Researcher: The target is DnaK suppressor protein: MDADTARERLLSLRAQLEEDIAGIESAREGGVSADDGPEGGGDRGDAAAHEQIAEETAALVQAARRRMEDVDEALRRVEEGTYGISVVSGEPIPEERLEVRPDALYKADEEDAYLQGTRVGAGDVRGTD

The starting binder is: SKSDIIMLFYLLRMLQRAINEFEKSEGEEDLSEEDREEIEKLKKVYKRLSGLFKEEIEKELNQ

Co-folded model of the target and the binder:
């Protein structure tokens, strides 16, 4: 994939992620102000559904924000001329992978190594020493 | 409620995008066992949220 195509795909992906997050945040604010009155309580099954939705929402929004970080890093690498080179191994990322995931920073078999490098903060946070 | 419908719409769109990306990768390159497990997790979440989405829409249509 050439740099101009990668840039366009990355910007489009970024815009989609931003729209998803913004739409969810806007709906959450609108729903919080909604007054169901006495009959709002009649949807006890909805209360359980709302808790499930809240949990799934938090996870998906967090994943989308992490993916935006990858998109921004990939955009930097397009400008640097290093796009398509694995940050883990320095080897080329297969073009088939970049066609599906233009924000890919590593090869498919490098995910554990990449996450372990970034997950040092999750399991061994330097600021928690 | 209407806010639940909107939230579910965007959640389902995010999930569908991710699932489509995995399935396209499956046809173009071999996926790891972890990737295949991730697809199955995403599909389970998608199915569950689709059911809730349908229920919420039916409630709004029956007002």
């Amino acid at each position: 994939m050439d740099a101009d195509t990668a840039r366009e795909r990355l910007l489009s992906l970024r815009a989609q992620l931003e729209e998803d997050i913004a739409g969810i945040e806007s709906a959450r604010e609108g729903g919080v102000s909604a007054d169901d009155g006495p009959e709002g309580g009649g949807d006890r099954g909805d209360a359980a559904a709302h808790e499930q939705i809240a949990e799934e929402t938090a996870a998906l929004v967090q994943a989308a924000r992490r993916r935006m970080e990858d998109v921004d890093e990939a955009l930097r690498r397009v400008e640097e001329g290093t796009y398509g080179i694995s940050v883990v191994s320095g080897e080329p990322i297969p073009e088939e992978r970049l066609e599906v995931r233009p924000d890919a920073l590593y090869k498919a078999d490098e995910e554990d190594a990449y996450l372990q490098g970034t997950r040092v903060g999750a399991g061994d946070v330097r600021g928690t020493d | 409620s209407k806010s639940d419908i909107i939230m579910l719409f965007y959640l389902l769109r995010m999930l569908q995008r991710a699932i489509n990306e995995f399935e396209k990768s499956e046809g173009e390159e071999d996926l790891s066992e972890e990737d295949r497990e991730e697809i199955e997790k995403l599909k389970k979440v998608y199915k569950r949220l689709s059911g809730l989405f349908k229920e919420e829409i039916e409630k709004e249509l029956n007002q």

All structures and outcomes here are computed predictions, untested by experiment.

The first change is S3F, in the binder's first helix, where serine only grazes target A27 and G31. What happens?

Modeller: Predicted affinity is higher, and this variant becomes the parent. F3 rests against target A27, G30 and G31, although binder L49 and K59 lose contacts with target E56 and D46. Alanine and glycine leave the target's backbone exposed, probably offering a surface that a larger hydrophobic side chain can cover.

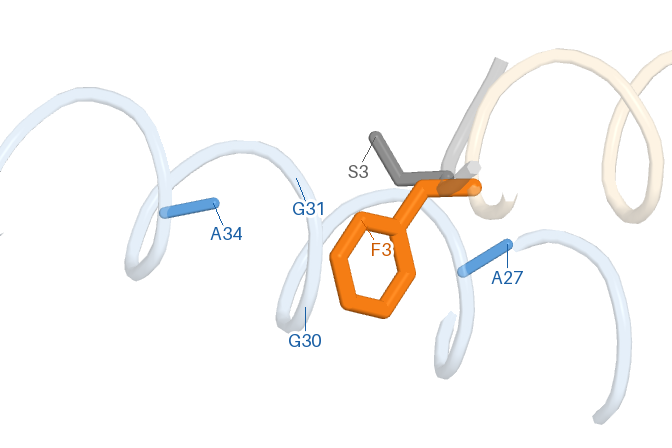
S3F beside target A27, G30 and G31, with the old side chain gray, the new one orange and target residues blue. Each close-up shows one of several predicted models, with close polar atoms joined by dashes; the discussion ignores those that don't recur across predictions.

Researcher: What about D4M+S25L? Binder D4 brushes target H50, and binder S25 hydrogen-bonds to target R101.

Modeller: The pair ranks higher and is carried forward. M4 still only brushes H50, while L25 lies against target R97, V100 and R101, and binder E28 reaches target E96. Leucine plausibly suits the valine and the arginines' hydrocarbon stems, but neither change is assessed alone.

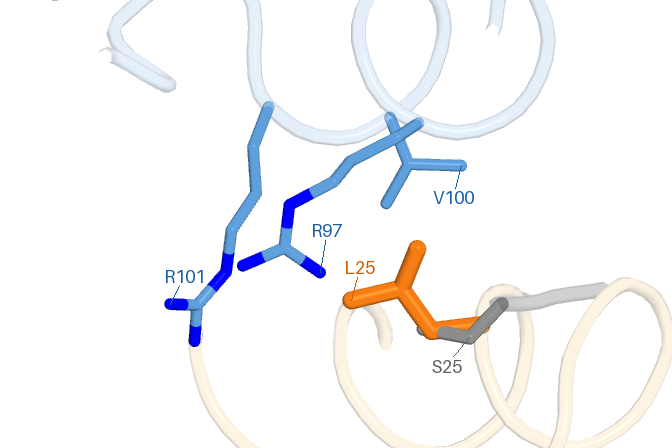
S25L with target R97, V100 and R101.

Researcher: Binder R13 forms salt bridges with target E19 and D20, and binder L49 just reaches target E56. How does R13Q+L49Y fare?

Modeller: Predicted binding is weaker, so the parent stays. Y49 meets target I53 and E56, but Q13 has no steady partner, and binder R48 loses its salt bridge to E56. The lost charge pairing may outweigh the added packing, though either change could be responsible.

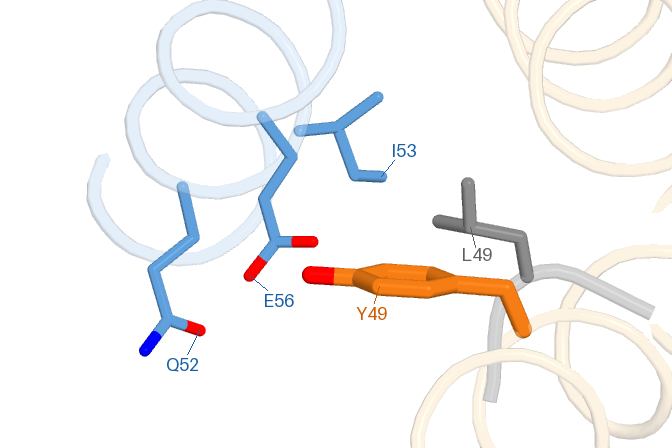
L49Y with target Q52, I53 and E56.

Researcher: And R48Y, replacing the second-helix arginine that pairs with target E56?

Modeller: It ranks about the same and is not kept. Y48 leans on target Q52 and hydrogen-bonds to it, which may compensate for the missing salt bridge.

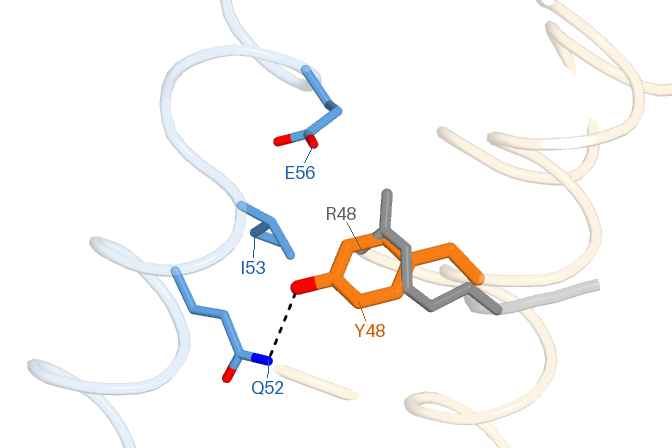
R48Y near target Q52, I53 and E56.

Researcher: Binder E28 sits against target E96. What does E28D do?

Modeller: Predicted affinity is essentially unchanged, so E28 remains. The shorter aspartate still touches E96 and carries the same charge, so the target probably sees little difference.

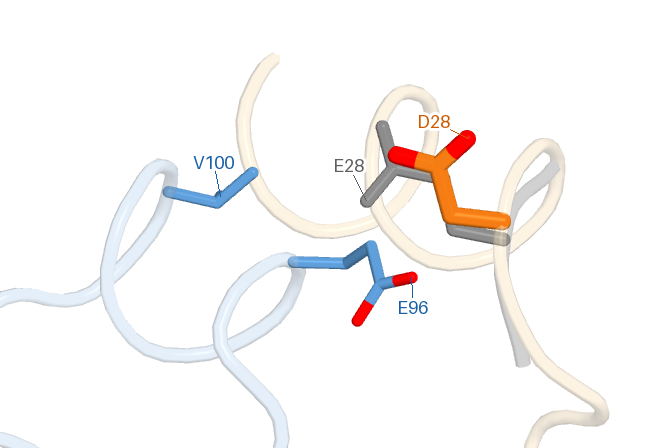
E28D beside target E96 and V100.

Researcher: In M14L+D35E, the methionine contacts target D20, I24 and L60, and the aspartate lies near the like-charged target E111. What is the result?

Modeller: Predicted binding is stronger, making this the new parent. L14 fits against target D20 and A64, and E35 forms a salt bridge with target R97. In the binder's loop, D30 gains a backbone hydrogen bond to R97, though it nears the negative target E96, and S32 meets target A108. Trading repulsion for attraction at position 35 could help, but its share cannot be separated from the leucine's.

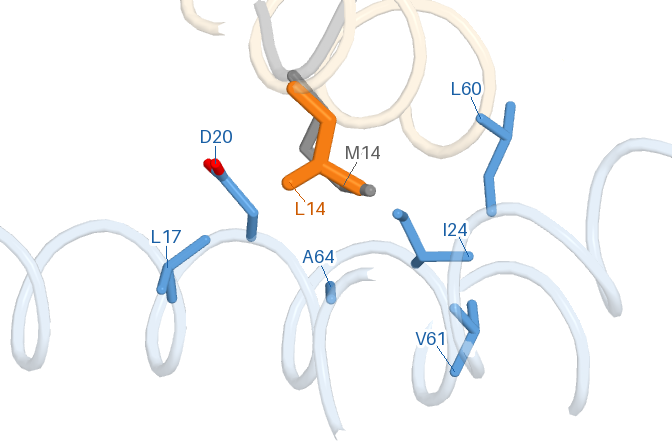
M14L among target D20, I24, L60 and A64.

Researcher: What about L14V+L15I? Binder L14 touches target D20 and A64, and its neighbour L15 touches target L60.

Modeller: That variant ranks far lower and is dropped. V14 keeps D20 but loses A64, while I15 still meets L60. Binder M7 and Y10 also lose contact with target I24 and D20, respectively. Both new residues branch at the beta carbon and favor helices less than leucine does, so together they may unsettle this stretch.

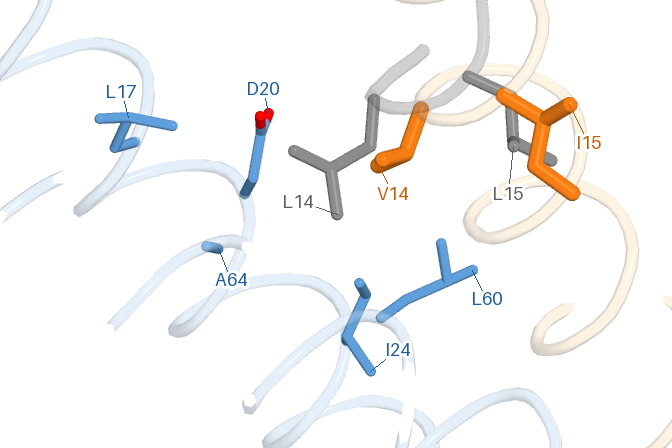
L14V+L15I with target D20, I24, L60 and A64.

Researcher: Binder L11 nestles against target I24, T57 and L60. What follows from L11A?

Modeller: There is little difference in predicted affinity, and the parent is retained. A11 hardly reaches those residues, while binder M7 picks up target T57 and binder F22 meets target R101. Those gains may compensate, or the leucine may contribute less than its contacts suggest.

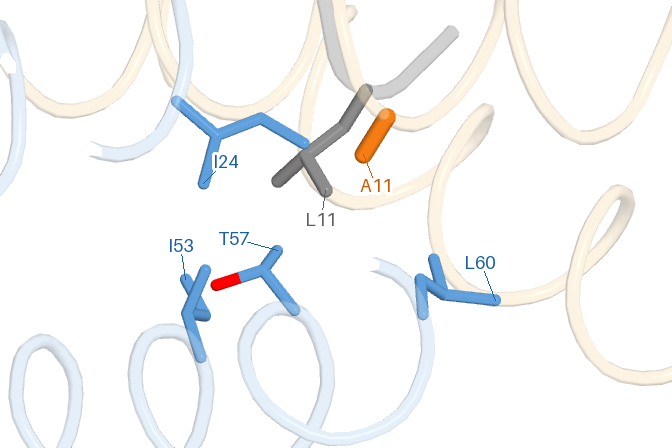
L11A facing target I24, T57 and L60.

Researcher: How about V45H, where the second-helix valine lightly touches target E56 and L60?

Modeller: Predicted binding is much weaker, so V45 stays. H45 presses against E56 and hydrogen-bonds to it, but binder M4, Y10 and R17 lose interactions with target H50, D20 and Q16, respectively. The larger, polar ring may shift how the binder sits, gaining a local bond at the first helix's expense.

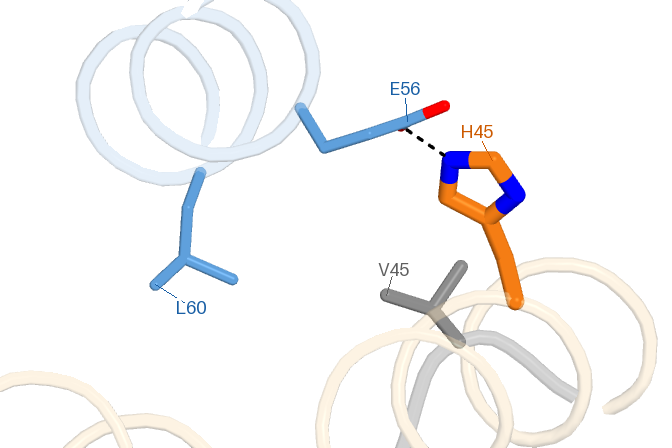
V45H beside target E56 and L60.

Researcher: Binder L11 contacts target I24, T57 and L60, and binder L14 contacts target D20 and A64. What does L11M+L14F give?

Modeller: It ranks about level with the parent and is not adopted. M11 keeps the same partners, while F14 lies against target L17, L60, A63 and A64. There seems to be room for an aromatic ring here, with no net benefit in this pairing.

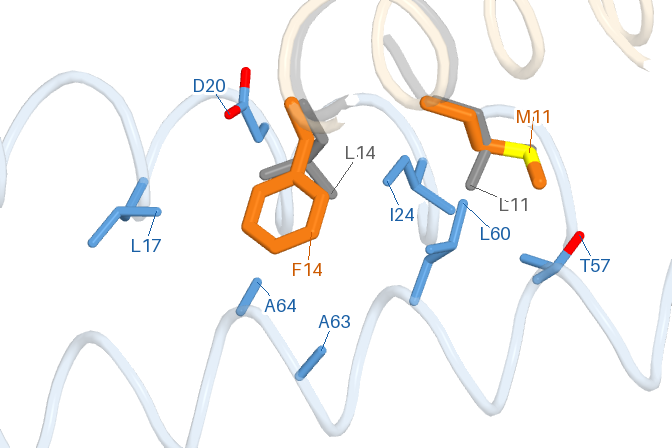
L11M+L14F among target L17, I24, T57, L60, A63 and A64.

Researcher: And S1E+F3W? Binder S1 skims target D46, and binder F3 covers target G30 and G31.

Modeller: Predicted affinity holds steady, and neither change is kept. E1 finds no stable contact, while W3 spreads over target A27, R28, G31 and H50. Phenylalanine may already supply most of the useful coverage.

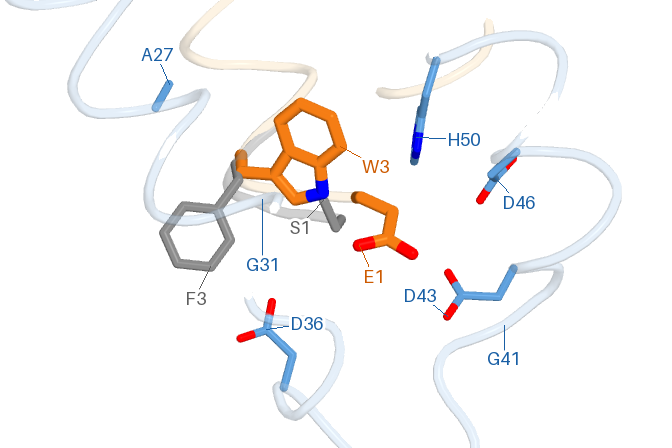
S1E+F3W with target A27, G31, D46 and H50.

Researcher: F3N+Y10R replaces that same phenylalanine, along with a tyrosine lying against target D20, G23 and I24. How does it compare?

Modeller: Predicted affinity is lower, leaving the parent in place. N3 still touches both target glycines and hydrogen-bonds to the backbone of G30. R10 keeps I24 and forms a salt bridge with D20, but binder R13 loses its bridge to target E19. The new polar bonds may not repay the loss of aromatic surface, though the cost cannot be assigned to one change.

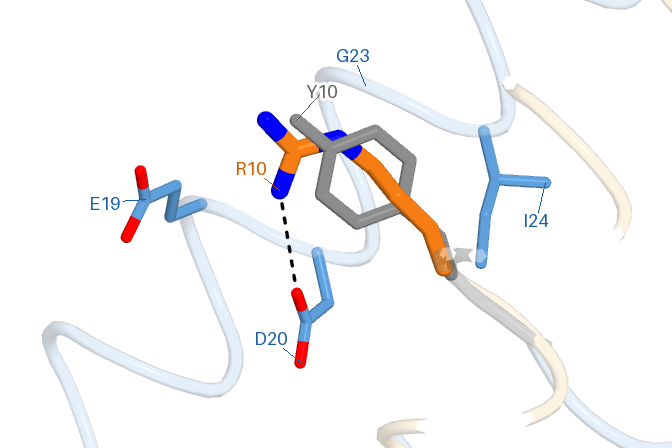
Y10R near target E19, D20, G23 and I24.

Researcher: What of L11I, at the leucine facing target I24, T57 and L60?

Modeller: The ranking hardly moves, so L11 stays. I11 keeps I24 and T57 but loses L60. Taken with alanine and methionine, this suggests that the position accepts nonpolar side chains of varied size and shape.

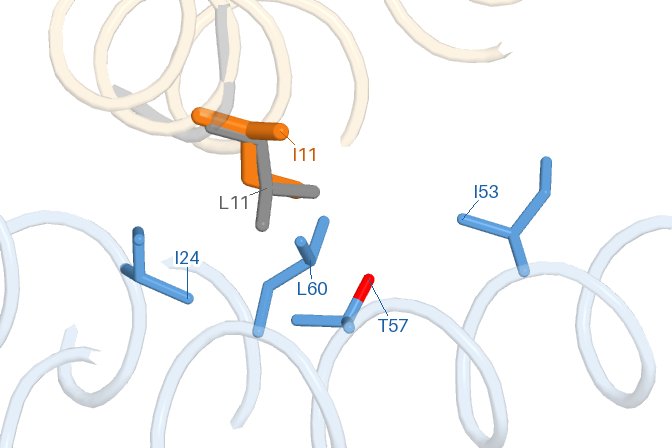
L11I with target I24, T57 and L60.

Researcher: Binder F3 lies over target G30 and G31, while binder L52 has only glancing contact with target Q52 and I53. What happens with F3Y+L52N?

Modeller: Predicted binding is about as strong as before, and the parent stands. Y3 covers the same glycines plus target A34, and N52 settles against target I53. The ring is preserved and the leucine was peripheral, which may explain the tolerance.

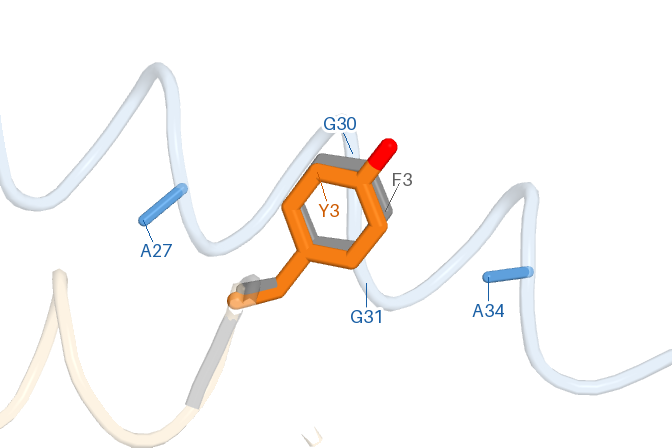
F3Y beside target G30, G31 and A34.

Researcher: How does E28A+S32P do? Binder E28 touches target E96, and S32, in the binder's loop, touches target A108.

Modeller: It ranks much the same and is not carried forward. Both new residues keep those partners. Binder D30 and E35 lose their bonds to target R97, but binder E29 pairs with it instead, and E35 turns to target R101. These exchanges may roughly cancel.

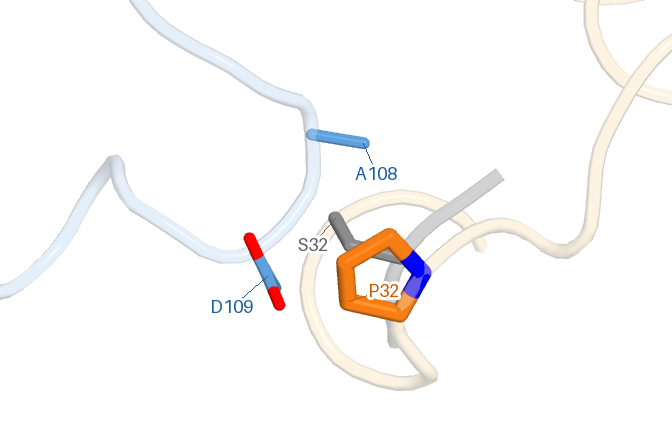
S32P near target A108 and D109.

Researcher: And F3L, replacing the ring over target G30 and G31?

Modeller: Predicted affinity is similar, so F3 remains. L3 covers both glycines and target V32, while binder M4 and I6 lose contact with target H50 and A27. Hydrophobic bulk appears sufficient here, even without a ring.

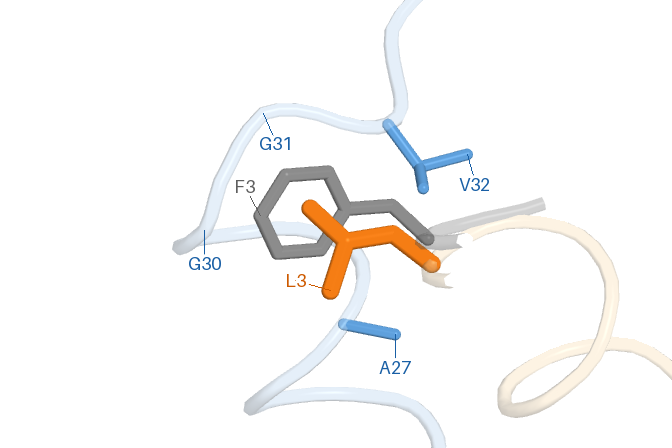
F3L with target G30, G31 and V32.

Researcher: Which design is best overall?

Modeller: The one carrying S3F+D4M+M14L+S25L+D35E, which ranks far higher than the start and has a confidently predicted interface. Its sequence is: SKFMIIMLFYLLRLLQRAINEFEKLEGEEDLSEEEREEIEKLKKVYKRLSGLFKEEIEKELNQ

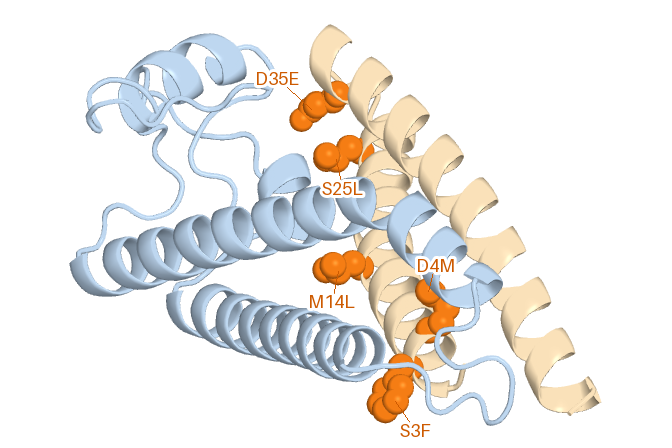
The whole final complex, with the target pale blue, the binder pale orange and side chains that differ from the start as orange spheres.

Researcher: What does this target want from a binder?

Modeller: The predictions favor a first helix with a hydrophobic face bordered by complementary charges. Binder position 3 prefers a sizeable hydrophobic side chain over target G30 and G31, the only gain traced to a single change. The best design also places Y10 against target G23 and I24, L14 against target A64, L15 against target L60, and L25 against target R97 and V100. Binder position 11 tolerates several nonpolar residues despite its central location.

For charge, the favored arrangement has binder R13 and R17 facing the acidic patch at target E19 and D20, binder E21 pairing with target R67 and R101, and binder E35 with target R97.

The predictions argue most strongly against histidine at binder position 45 and against beta-branched residues at 14 and 15 together. They also disfavor the paired changes that remove binder R13 or swap binder F3 and Y10 for polar residues. A new hydrogen bond or salt bridge is best judged by what happens to the rest of the interface.